# Designing a nanobody against a PaaI family thioesterase

Target, a PaaI family thioesterase from Actinomycetes: MFPAPLRERGLVVSAWTPDPALAGPDGTVGRENVWAAMDCPGGWVGFTLTGMRQGSVTAALTTTVLAPVEAGAPHISYAWPLAVEGRKHTVGVALATSSGELCAVAEALWIEPREPSPHPLP

Starting nanobody, numbered sequentially along its chain: QVQLVESGGGLVQAGGSLRLSCAASGFTSGILVMHWYRQAPGKEREWVAAILIPTDSTHYADSVKGRFTISRDNAKNTVYLQMNSLKPEDTAVYYCNVLSLSGGEGPNNYWGQGTQVTVSA

The two are predicted to dock like this:
């Protein structure tokens, strides 16, 4: 996770080096593990940048892999708000190598609960 | 260096159409998303539409769905907002915003200067 200057640019940044054990026969991370890595940054955008309340859930996640994700190699995820309308928070996520080469993009819809929930419901 | 120039704004009667353009220098790599925002006098800036550049996936605010279309032309490094069935409520300054991975300081947002759209009753 990067320091506050990238958050001042409206971005949430996370470092990820996929465990070498995630490698398939060609040394790359399978699509489902890429999807899993790209889910969490979107929630963090909502909680830290767009005021999304706790108890929000992912209603949709669409991920497109554009290039191989090498297991054991350092990557960076970047997440940003696409839209906030009422209880809906739409976020974008990009996964790139540490040199900036884009590997995947995702978009996610998160929905807040209808009632305030500062703590988990009973 | 990414540079953004909006054009196509103007005065139009309700029910009319306009097409806004955003020309981006350096649009050849590292651009993740283009947004259109608008800001009416006395109101907060509001998001209008987005296109995710690697996939051409499009998103629209509910207030403009079915009337506005965002698109792009790779050959001209230009993104468009086609605005149909315009209403007086659409009156605002429209801003282009690009999120790009390019540059030595990592990802950053870039904003254009805006183009005025005025819809008369």
């Amino acid at each position: 996770m990067f320091p506050a200057p990238l958050r001042e640019r409206g971005l949430v940044v996370s470092a990820w080096t996929p465990d070498p054990a995630l490698a398939g026969p060609d040394g790359t991370v399978g699509r489902e593990n890429v999807w899993a890595a790209m889910d969490c940054p979107g929630g963090w955008v909502g909680f830290t940048l767009t005021g999304m309340r706790q108890g929000s859930v992912t209603a949709a996640l669409t991920t497109t892999v554009l290039a191989p994700v090498e297991a054991g190699a350092p990557h960076i995820s970047y997440a940003w708000p696409l839209a906030v309308e009422g209880r809906k928070h739409t976020v974008g996520v990009a996964l790139a190598t540490s040199s900036g080469e884009l590997c995947a993009v995702a978009e996610a819809l998160w929905i807040e609960p209808r009632e305030p929930s500062p703590h988990p419901l009973p | 260096q990414v540079q953004l120039v909006e054009s196509g704004g103007g005065l139009v009667q309700a029910g009319g159409s306009l097409r806004l353009s955003c020309a981006a220098s350096g649009f050849t790599s590292g651009i993740l998303v283009m947004h259109w925002y608008r800001q009416a006098p006395g109101k907060e800036r509001e998001w209008v539409a987005a296109i995710l550049i690697p996939t051409d996936s499009t998103h629209y605010a509910d207030s403009v769905k079915g009337r506005f279309t965002i698109s792009r032309d790779n050959a001209k490094n230009t993104v468009y907002l086609q605005m149909n069935s315009l209403k007086p409520e659409d009156t605002a300054v429209y801003y282009c915003n690009v999120l790009s991975l390019s540059g030595g300081e990592g990802p950053n947002n870039y904003w254009g200067q805006g183009t005025q759209v005025t819809v008369s009753a």

All structures and effects described here come from computation, not from experiment.

## Design 1

In the binder, Leu32 packs against target Trp80, Ala94 and Leu102, Leu52 against Trp80, Leu101 against Tyr78, and Asn108 against Arg9. What does Leu32Lys + Leu52Pro + Leu101Glu + Asn108Ser do?

Result: Predicted affinity decreases sharply, and no reliable binding mode emerges. Placing charges against nonpolar surface is a plausible cause, though the edits cannot be separated. The starting design remains the current lead.

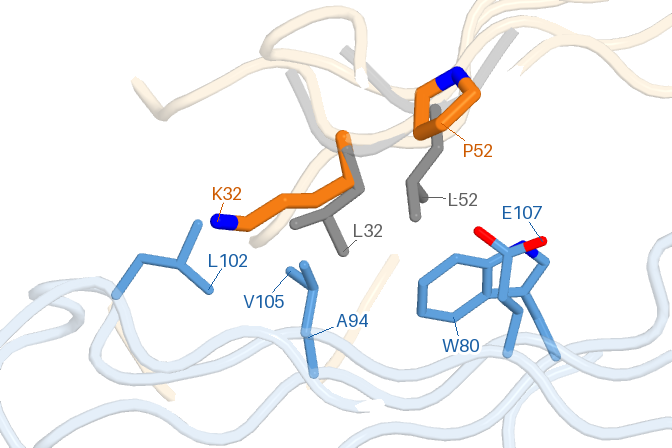
Leu32Lys and Leu52Pro overlaid on the earlier pose, with old side chains gray, new ones orange, and target residues, including Trp80, Ala94 and Leu102, blue. Only one of the repeated predictions is pictured each time, with dashes for its possible hydrogen bonds; a bond that most other predictions lack is treated as absent in the text.

## Design 2

Binder Leu52 touches target Trp80, Thr55 touches Thr64, Leu99 touches Leu11 and Trp80, and the Glu105 backbone hydrogen-bonds to Arg9. Is Leu52Val + Thr55Ser + Leu99Phe + Glu105Asp tolerated?

Result: The predicted loss is large, and the binder's placement becomes uncertain. Each edit keeps its broad chemical character, so shape may matter here.

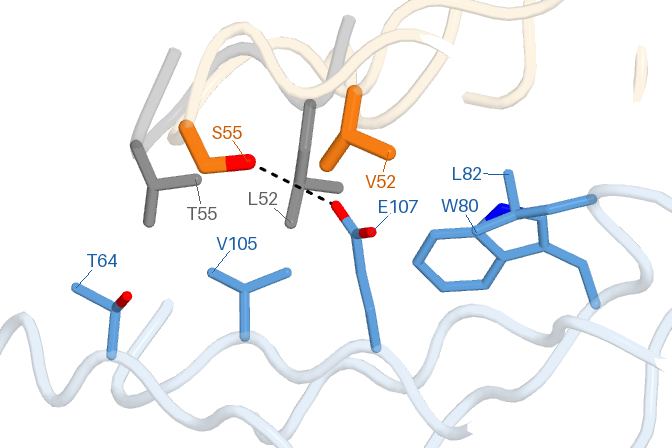
Leu52Val and Thr55Ser near target Thr64 and Trp80.

## Design 3

Binder Leu32 rests on target Trp80, Ala94 and Leu102. What happens with Leu32Val alone?

Result: The edit is predicted to be deleterious. Valine reaches the same residues, but being shorter, it probably fills the space less well. Elsewhere, contacts with target Leu102 and Glu85 are lost, while others form with Leu82 and Glu107.

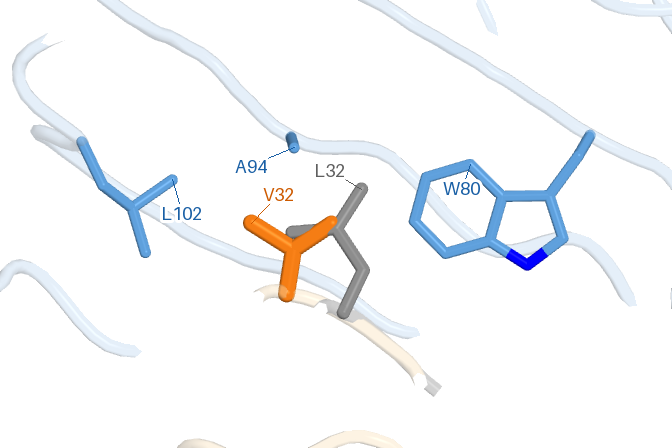
Leu32Val beside target Trp80, Ala94 and Leu102.

## Design 4

Binder Ser57 hydrogen-bonds to target Glu107, and Leu99 lies against Leu11 and Trp80. How does Ser57Lys + Leu99Gly fare?

Result: Predicted affinity decreases steeply, with no dependable model of the complex. Lysine could in principle pair with the glutamate, so stripping away the leucine side chain is the likelier cause.

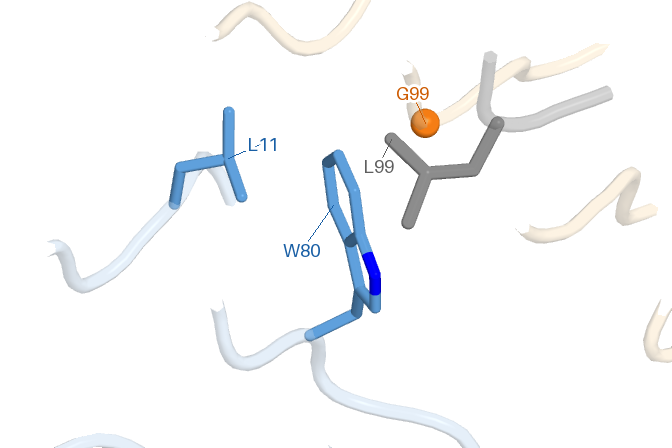
Leu99Gly beside target Leu11 and Trp80.

## Design 5

Binder Val33 contacts target Trp80, and His35 contacts Leu82. What follows from the larger side chains of Val33Phe + His35Tyr?

Result: A large loss is predicted, and the binder finds no convincing position. One or both rings may be too bulky for this part of the interface.

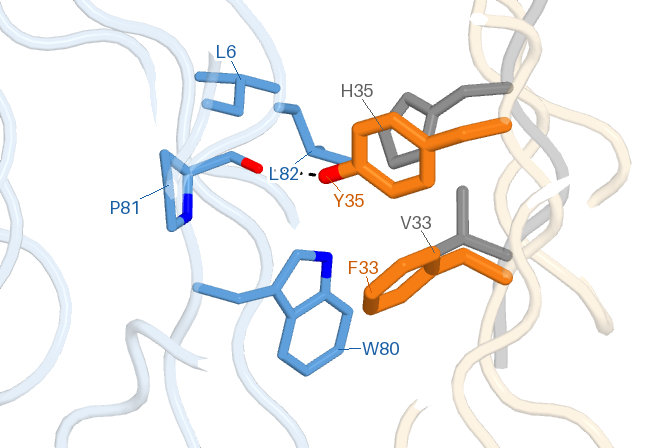
Val33Phe and His35Tyr near target Trp80, Pro81 and Leu82.

## Design 6

Binder Ile53 has no consistent partner, Thr55 touches target Thr64, Ser57 hydrogen-bonds to Glu107, and Asn108 lies against Arg9. What does Ile53Val + Thr55Val + Ser57Arg + Asn108Asp do?

Result: Predicted affinity increases, making this the current lead. Binder Arg57 forms a salt bridge with target Glu107, and Asp108 forms one with Arg9. Val55 adds packing on target Val105, while Val53 stays uninvolved. Binder His35 also gains a hydrogen bond to the Leu82 backbone. Complementary charges and extra nonpolar contact probably help, but no single edit can take the credit.

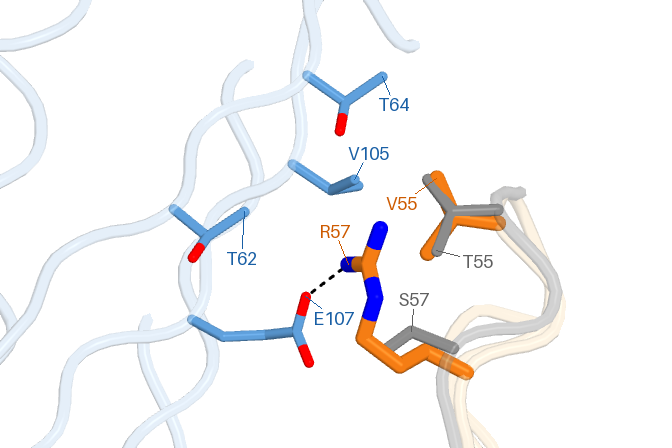
Thr55Val and Ser57Arg near target Thr64, Val105 and Glu107.

## Design 7

Binder Leu52 now contacts target Trp80, Val105 and Glu107, while Val55 contacts Thr64 and Val105. How does Leu52Ile + Val55Arg compare?

Result: The pair is predicted to be strongly deleterious and yields no trustworthy pose. Isoleucine's different branching or arginine's bulk and charge could disturb the packing around target Val105.

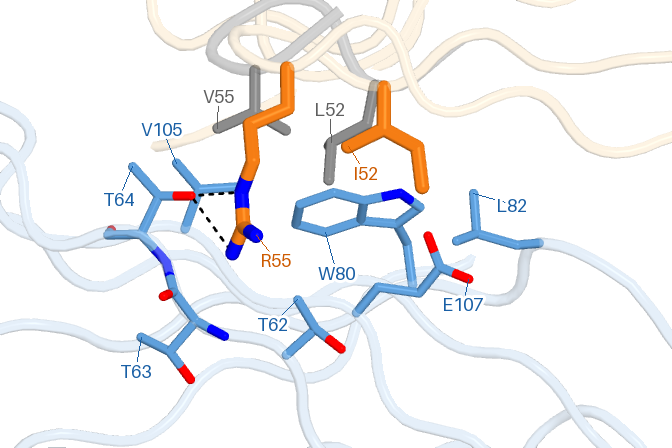
Leu52Ile and Val55Arg near target Thr64, Trp80 and Val105.

## Design 8

Binder Val33 packs against target Trp80. What does the smaller, polar side chain of Val33Ser bring?

Result: A gain is predicted, and this design becomes the current lead. Ser33 keeps the packing and adds a hydrogen bond to Trp80, a reminder that tryptophan offers polar partners as well as a nonpolar ring. Binder His35 and Ala50 now pack on target Leu82, and His59 on Ala83, suggesting that the smaller residue lets the surfaces settle closer.

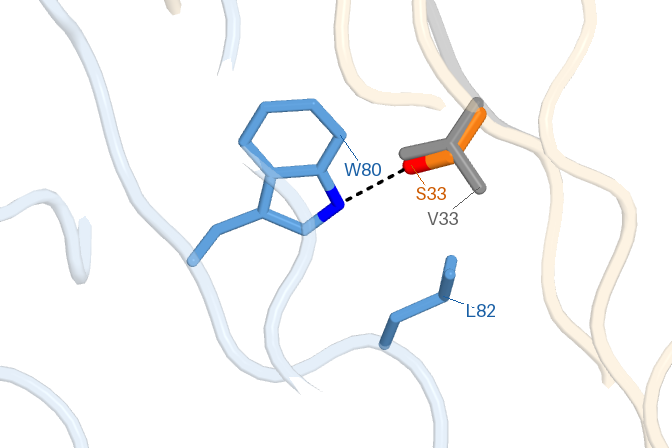
Val33Ser beside target Trp80 and Leu82.

## Design 9

Binder Leu101 touches target Tyr78. Binder Pro107 touches Leu11 and Tyr78, and its backbone hydrogen-bonds to Arg9. What is the effect of Leu101Ile + Pro107Glu?

Result: The pair is predicted to be beneficial and is carried forward as the current lead. Ile101 reaches target Leu102 as well as Tyr78, whereas the binder's new glutamate makes no lasting contact. Binder Leu32 trades Ala94 for Leu11, Asp108 also reaches Leu11, and Leu99 reaches Gly10. This repacking may outweigh the proline's lost contacts.

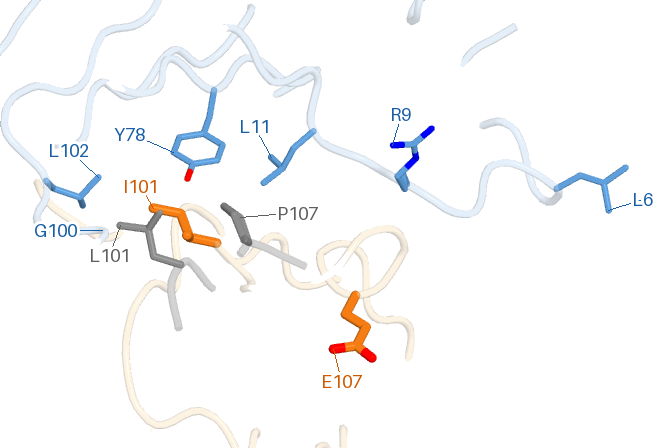
Leu101Ile and Pro107Glu near target Arg9, Leu11, Tyr78 and Leu102.

## Design 10

Binder Leu52 contacts target Trp80 and Glu107, and Pro54 contacts Leu102 and Val105. Leu99 covers Gly10, Leu11 and Trp80, while Asn109 meets Arg9 and Gly10. What comes of Leu52Phe + Pro54Ser + Leu99Arg + Asn109Tyr?

Result: Predicted affinity decreases greatly. Phe52 and Tyr109 keep their predecessors' partners, but Ser54 only grazes the target and Arg99 retains just Trp80. Thinner nonpolar packing is a likely explanation.

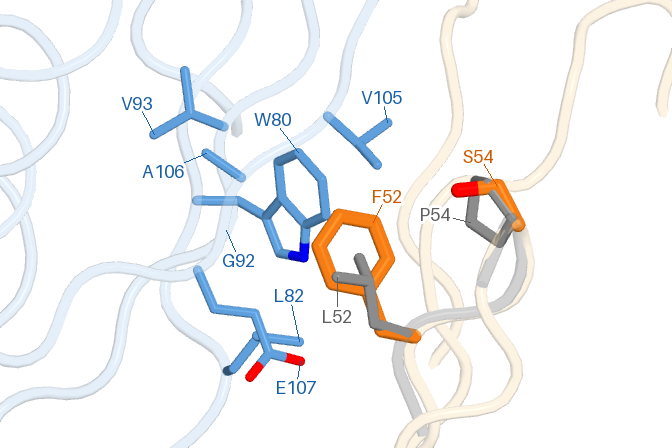
Leu52Phe and Pro54Ser near target Trp80, Val105 and Glu107.

## Design 11

Binder Leu32 spans target Leu11, Trp80 and Leu102, while Glu105 no longer has a regular partner. How does Leu32Ala + Glu105Leu perform?

Result: A loss is predicted. Ala32 reaches only Trp80, and Leu105 finds nothing to hold. As with valine earlier, shortening binder position 32 probably leaves the nonpolar patch underfilled.

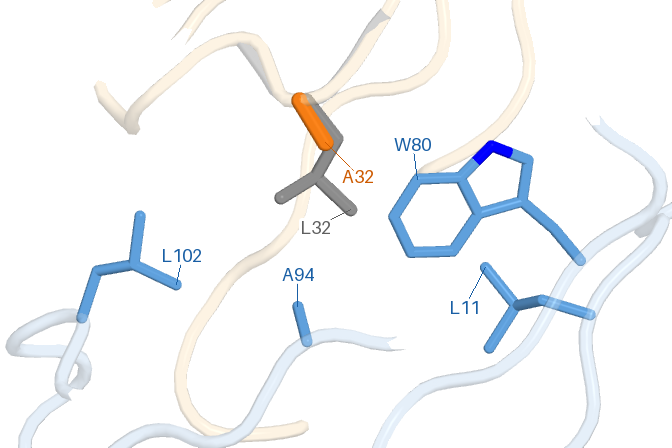
Leu32Ala beside target Leu11, Trp80 and Leu102.

## Design 12

Binder Ala50 sits against target Leu82. What does adding a ring through Ala50Phe do?

Result: Predicted affinity decreases. Phe50 extends to target Ala83 and Thr90, but binder His59 loses Leu82 and Ala83, and Leu99 loses Leu11. The ring seems to make its contacts at the expense of existing ones.

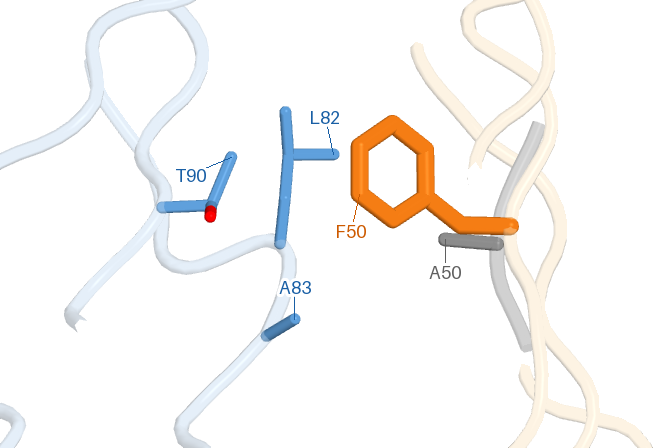
Ala50Phe beside target Leu82, Ala83 and Thr90.

## Design 13

Binder Val55 touches target Thr64 and Val105. His59 packs on Leu82 and Ala83 and hydrogen-bonds to Glu107. Where does Val55Ser + His59Leu lead?

Result: The predicted loss is severe, with no credible binding arrangement. Serine offers less nonpolar surface, and leucine cannot supply histidine's hydrogen bond. Either could be responsible.

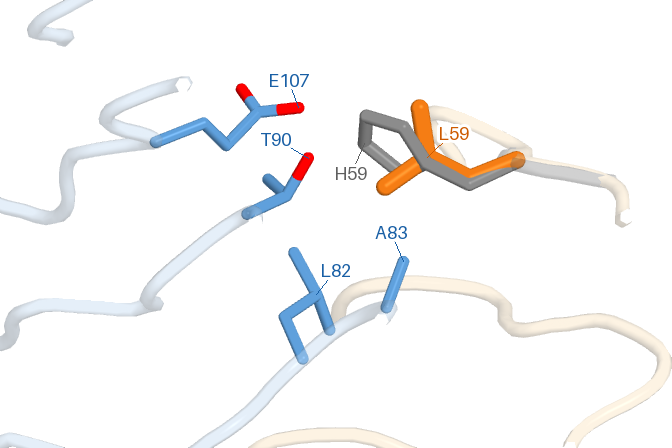
His59Leu overlaid on the earlier pose, near target Leu82, Ala83 and Glu107.

## Design 14

Binder Leu32 packs against target Leu11, Trp80 and Leu102, and Val55 against Thr64 and Val105. What happens when both grow, in Leu32Phe + Val55Met?

Result: The combination is predicted to be highly deleterious. Phe32 trades Leu11 for Tyr78 and Ala94, and Met55 keeps valine's partners. However, binder His35 loses its hydrogen bond to the Leu82 backbone, Ala50 loses Leu82, and Pro54 loses Leu102. The added bulk may prop the interface apart.

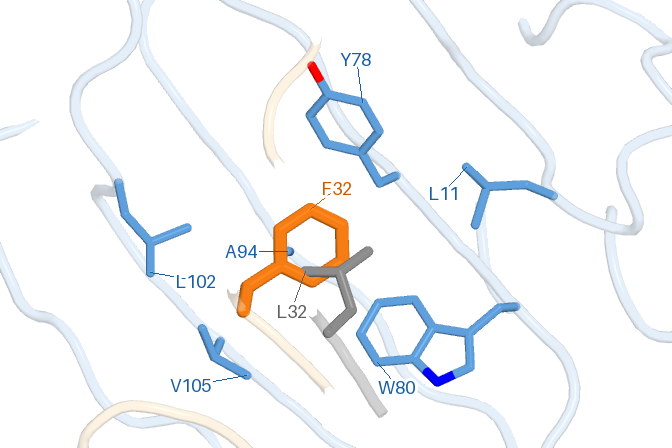
Leu32Phe among target Leu11, Tyr78, Trp80, Ala94 and Leu102.

## Design 15

Binder Ser33 hydrogen-bonds to target Trp80, and Leu52 packs on Trp80 and Glu107. Ser100 and Gly106 merely brush Leu11 and Arg9, respectively. How does Ser33Gly + Leu52Ser + Ser100Ala + Gly106Arg fare?

Result: Predicted affinity decreases markedly. Gly33 hardly meets Trp80, and Ser52 gives up its packing for a hydrogen bond to target Glu107. Ala100 and Arg106 remain marginal. The weakened hold on Trp80 probably matters most.

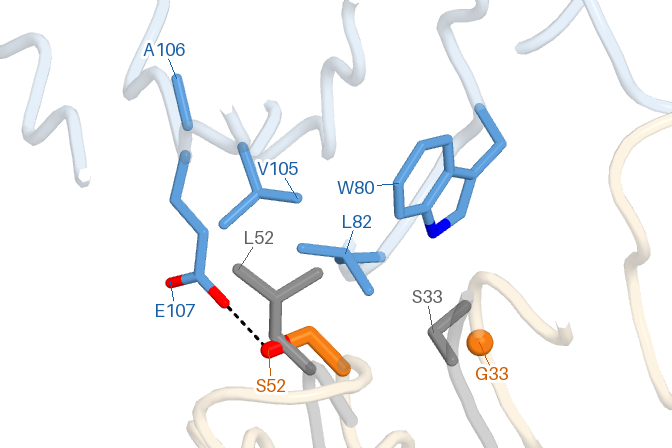
Leu52Ser and Ser33Gly near target Trp80, Leu82 and Glu107.

## Design 16

Binder Asp108 packs against target Arg9 and Leu11 and hydrogen-bonds to the Gly10 backbone. What does restoring the original residue with Asp108Asn do?

Result: The edit is predicted to be deleterious. The binder shifts on the target, leaving Asn108 only skimming Thr62 and Thr64, while Leu32 loses Leu11 and Leu102. Since the two side chains are similar in size, the negative charge probably helps hold this loop near Arg9.

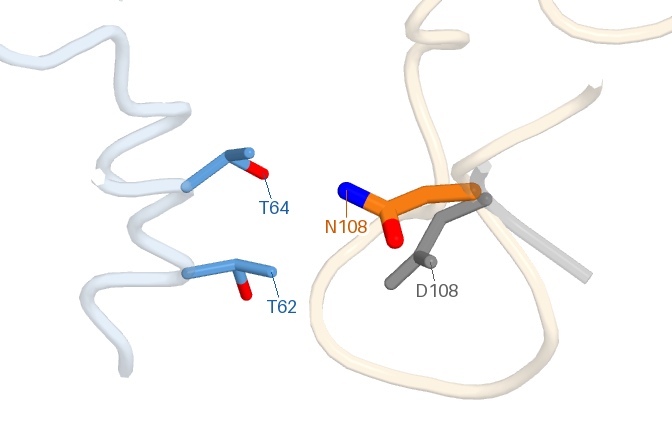
Asp108Asn near target Thr62 and Thr64, with the earlier binder overlaid on the new pose.

## Design 17

Binder Arg57 forms a salt bridge with target Glu107. Gly106 grazes Arg9, while Asp108 and Asn109 both engage Arg9 and Gly10. What follows from Arg57Phe + Gly106Thr + Asp108Asn + Asn109Ser?

Result: A large loss is predicted, and no pose can be assigned with confidence. Asp108Asn is already unfavorable alone, and removing the arginine's salt bridge plausibly compounds it.

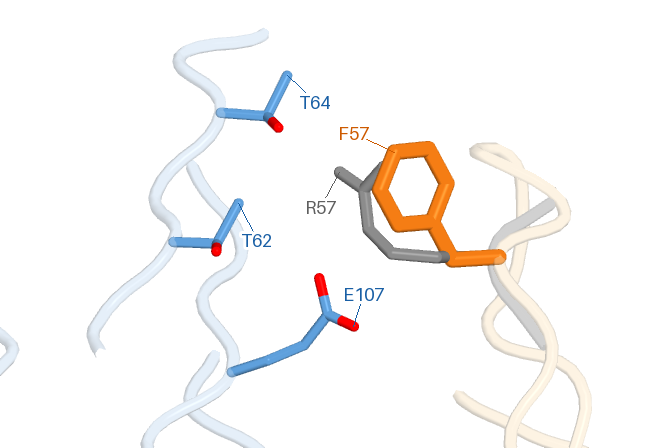
Arg57Phe overlaid on the earlier pose, near target Thr62, Thr64 and Glu107.

## What this target favors

The best design overall is Design 9, which carries Val33Ser + Ile53Val + Thr55Val + Ser57Arg + Leu101Ile + Pro107Glu + Asn108Asp. Its interface is modelled with confidence, and its predicted affinity is far higher than that of the starting design.

Final sequence: QVQLVESGGGLVQAGGSLRLSCAASGFTSGILSMHWYRQAPGKEREWVAAILVPVDRTHYADSVKGRFTISRDNAKNTVYLQMNSLKPEDTAVYYCNVLSISGGEGEDNYWGQGTQVTVSA

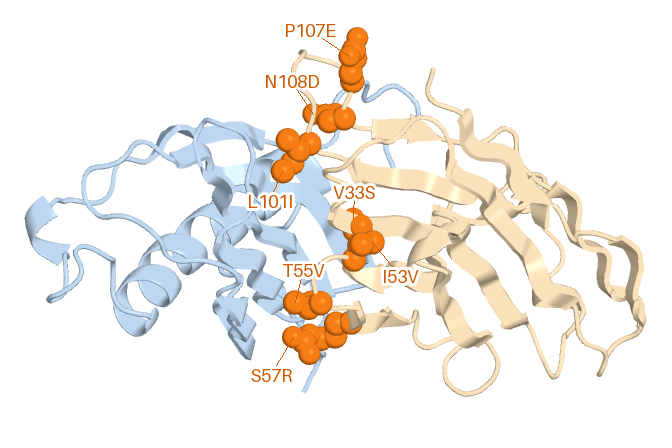
The final complex, with the target pale blue, the binder pale orange, and side chains that differ from the start as orange spheres.

The predictions favor medium-sized nonpolar side chains around target Trp80 and the nearby Leu11, Tyr78, Leu102 and Val105. Binder Leu32, Leu52, Pro54, Val55, Leu99 and Ile101 supply them, although only position 32 is tested alone. Small residues suit the area by target Trp80 and Leu82: a hydrogen-bonding serine at binder position 33 and alanine at 50.

Polar contacts complete the modelled interface. Binder His35 bonds to the target's Leu82 backbone, Arg57 and His59 engage target Glu107, and a negative charge at binder position 108 suits the loop from Arg9 to Leu11.

The predictions argue against shortening binder Leu32, putting a ring at position 50, or neutralizing Asp108. With less certainty, because the edits come in groups, they also disfavor aromatic bulk at binder positions 32 and 33, replacing Leu52 or Leu99, and placing charged side chains against the nonpolar patch.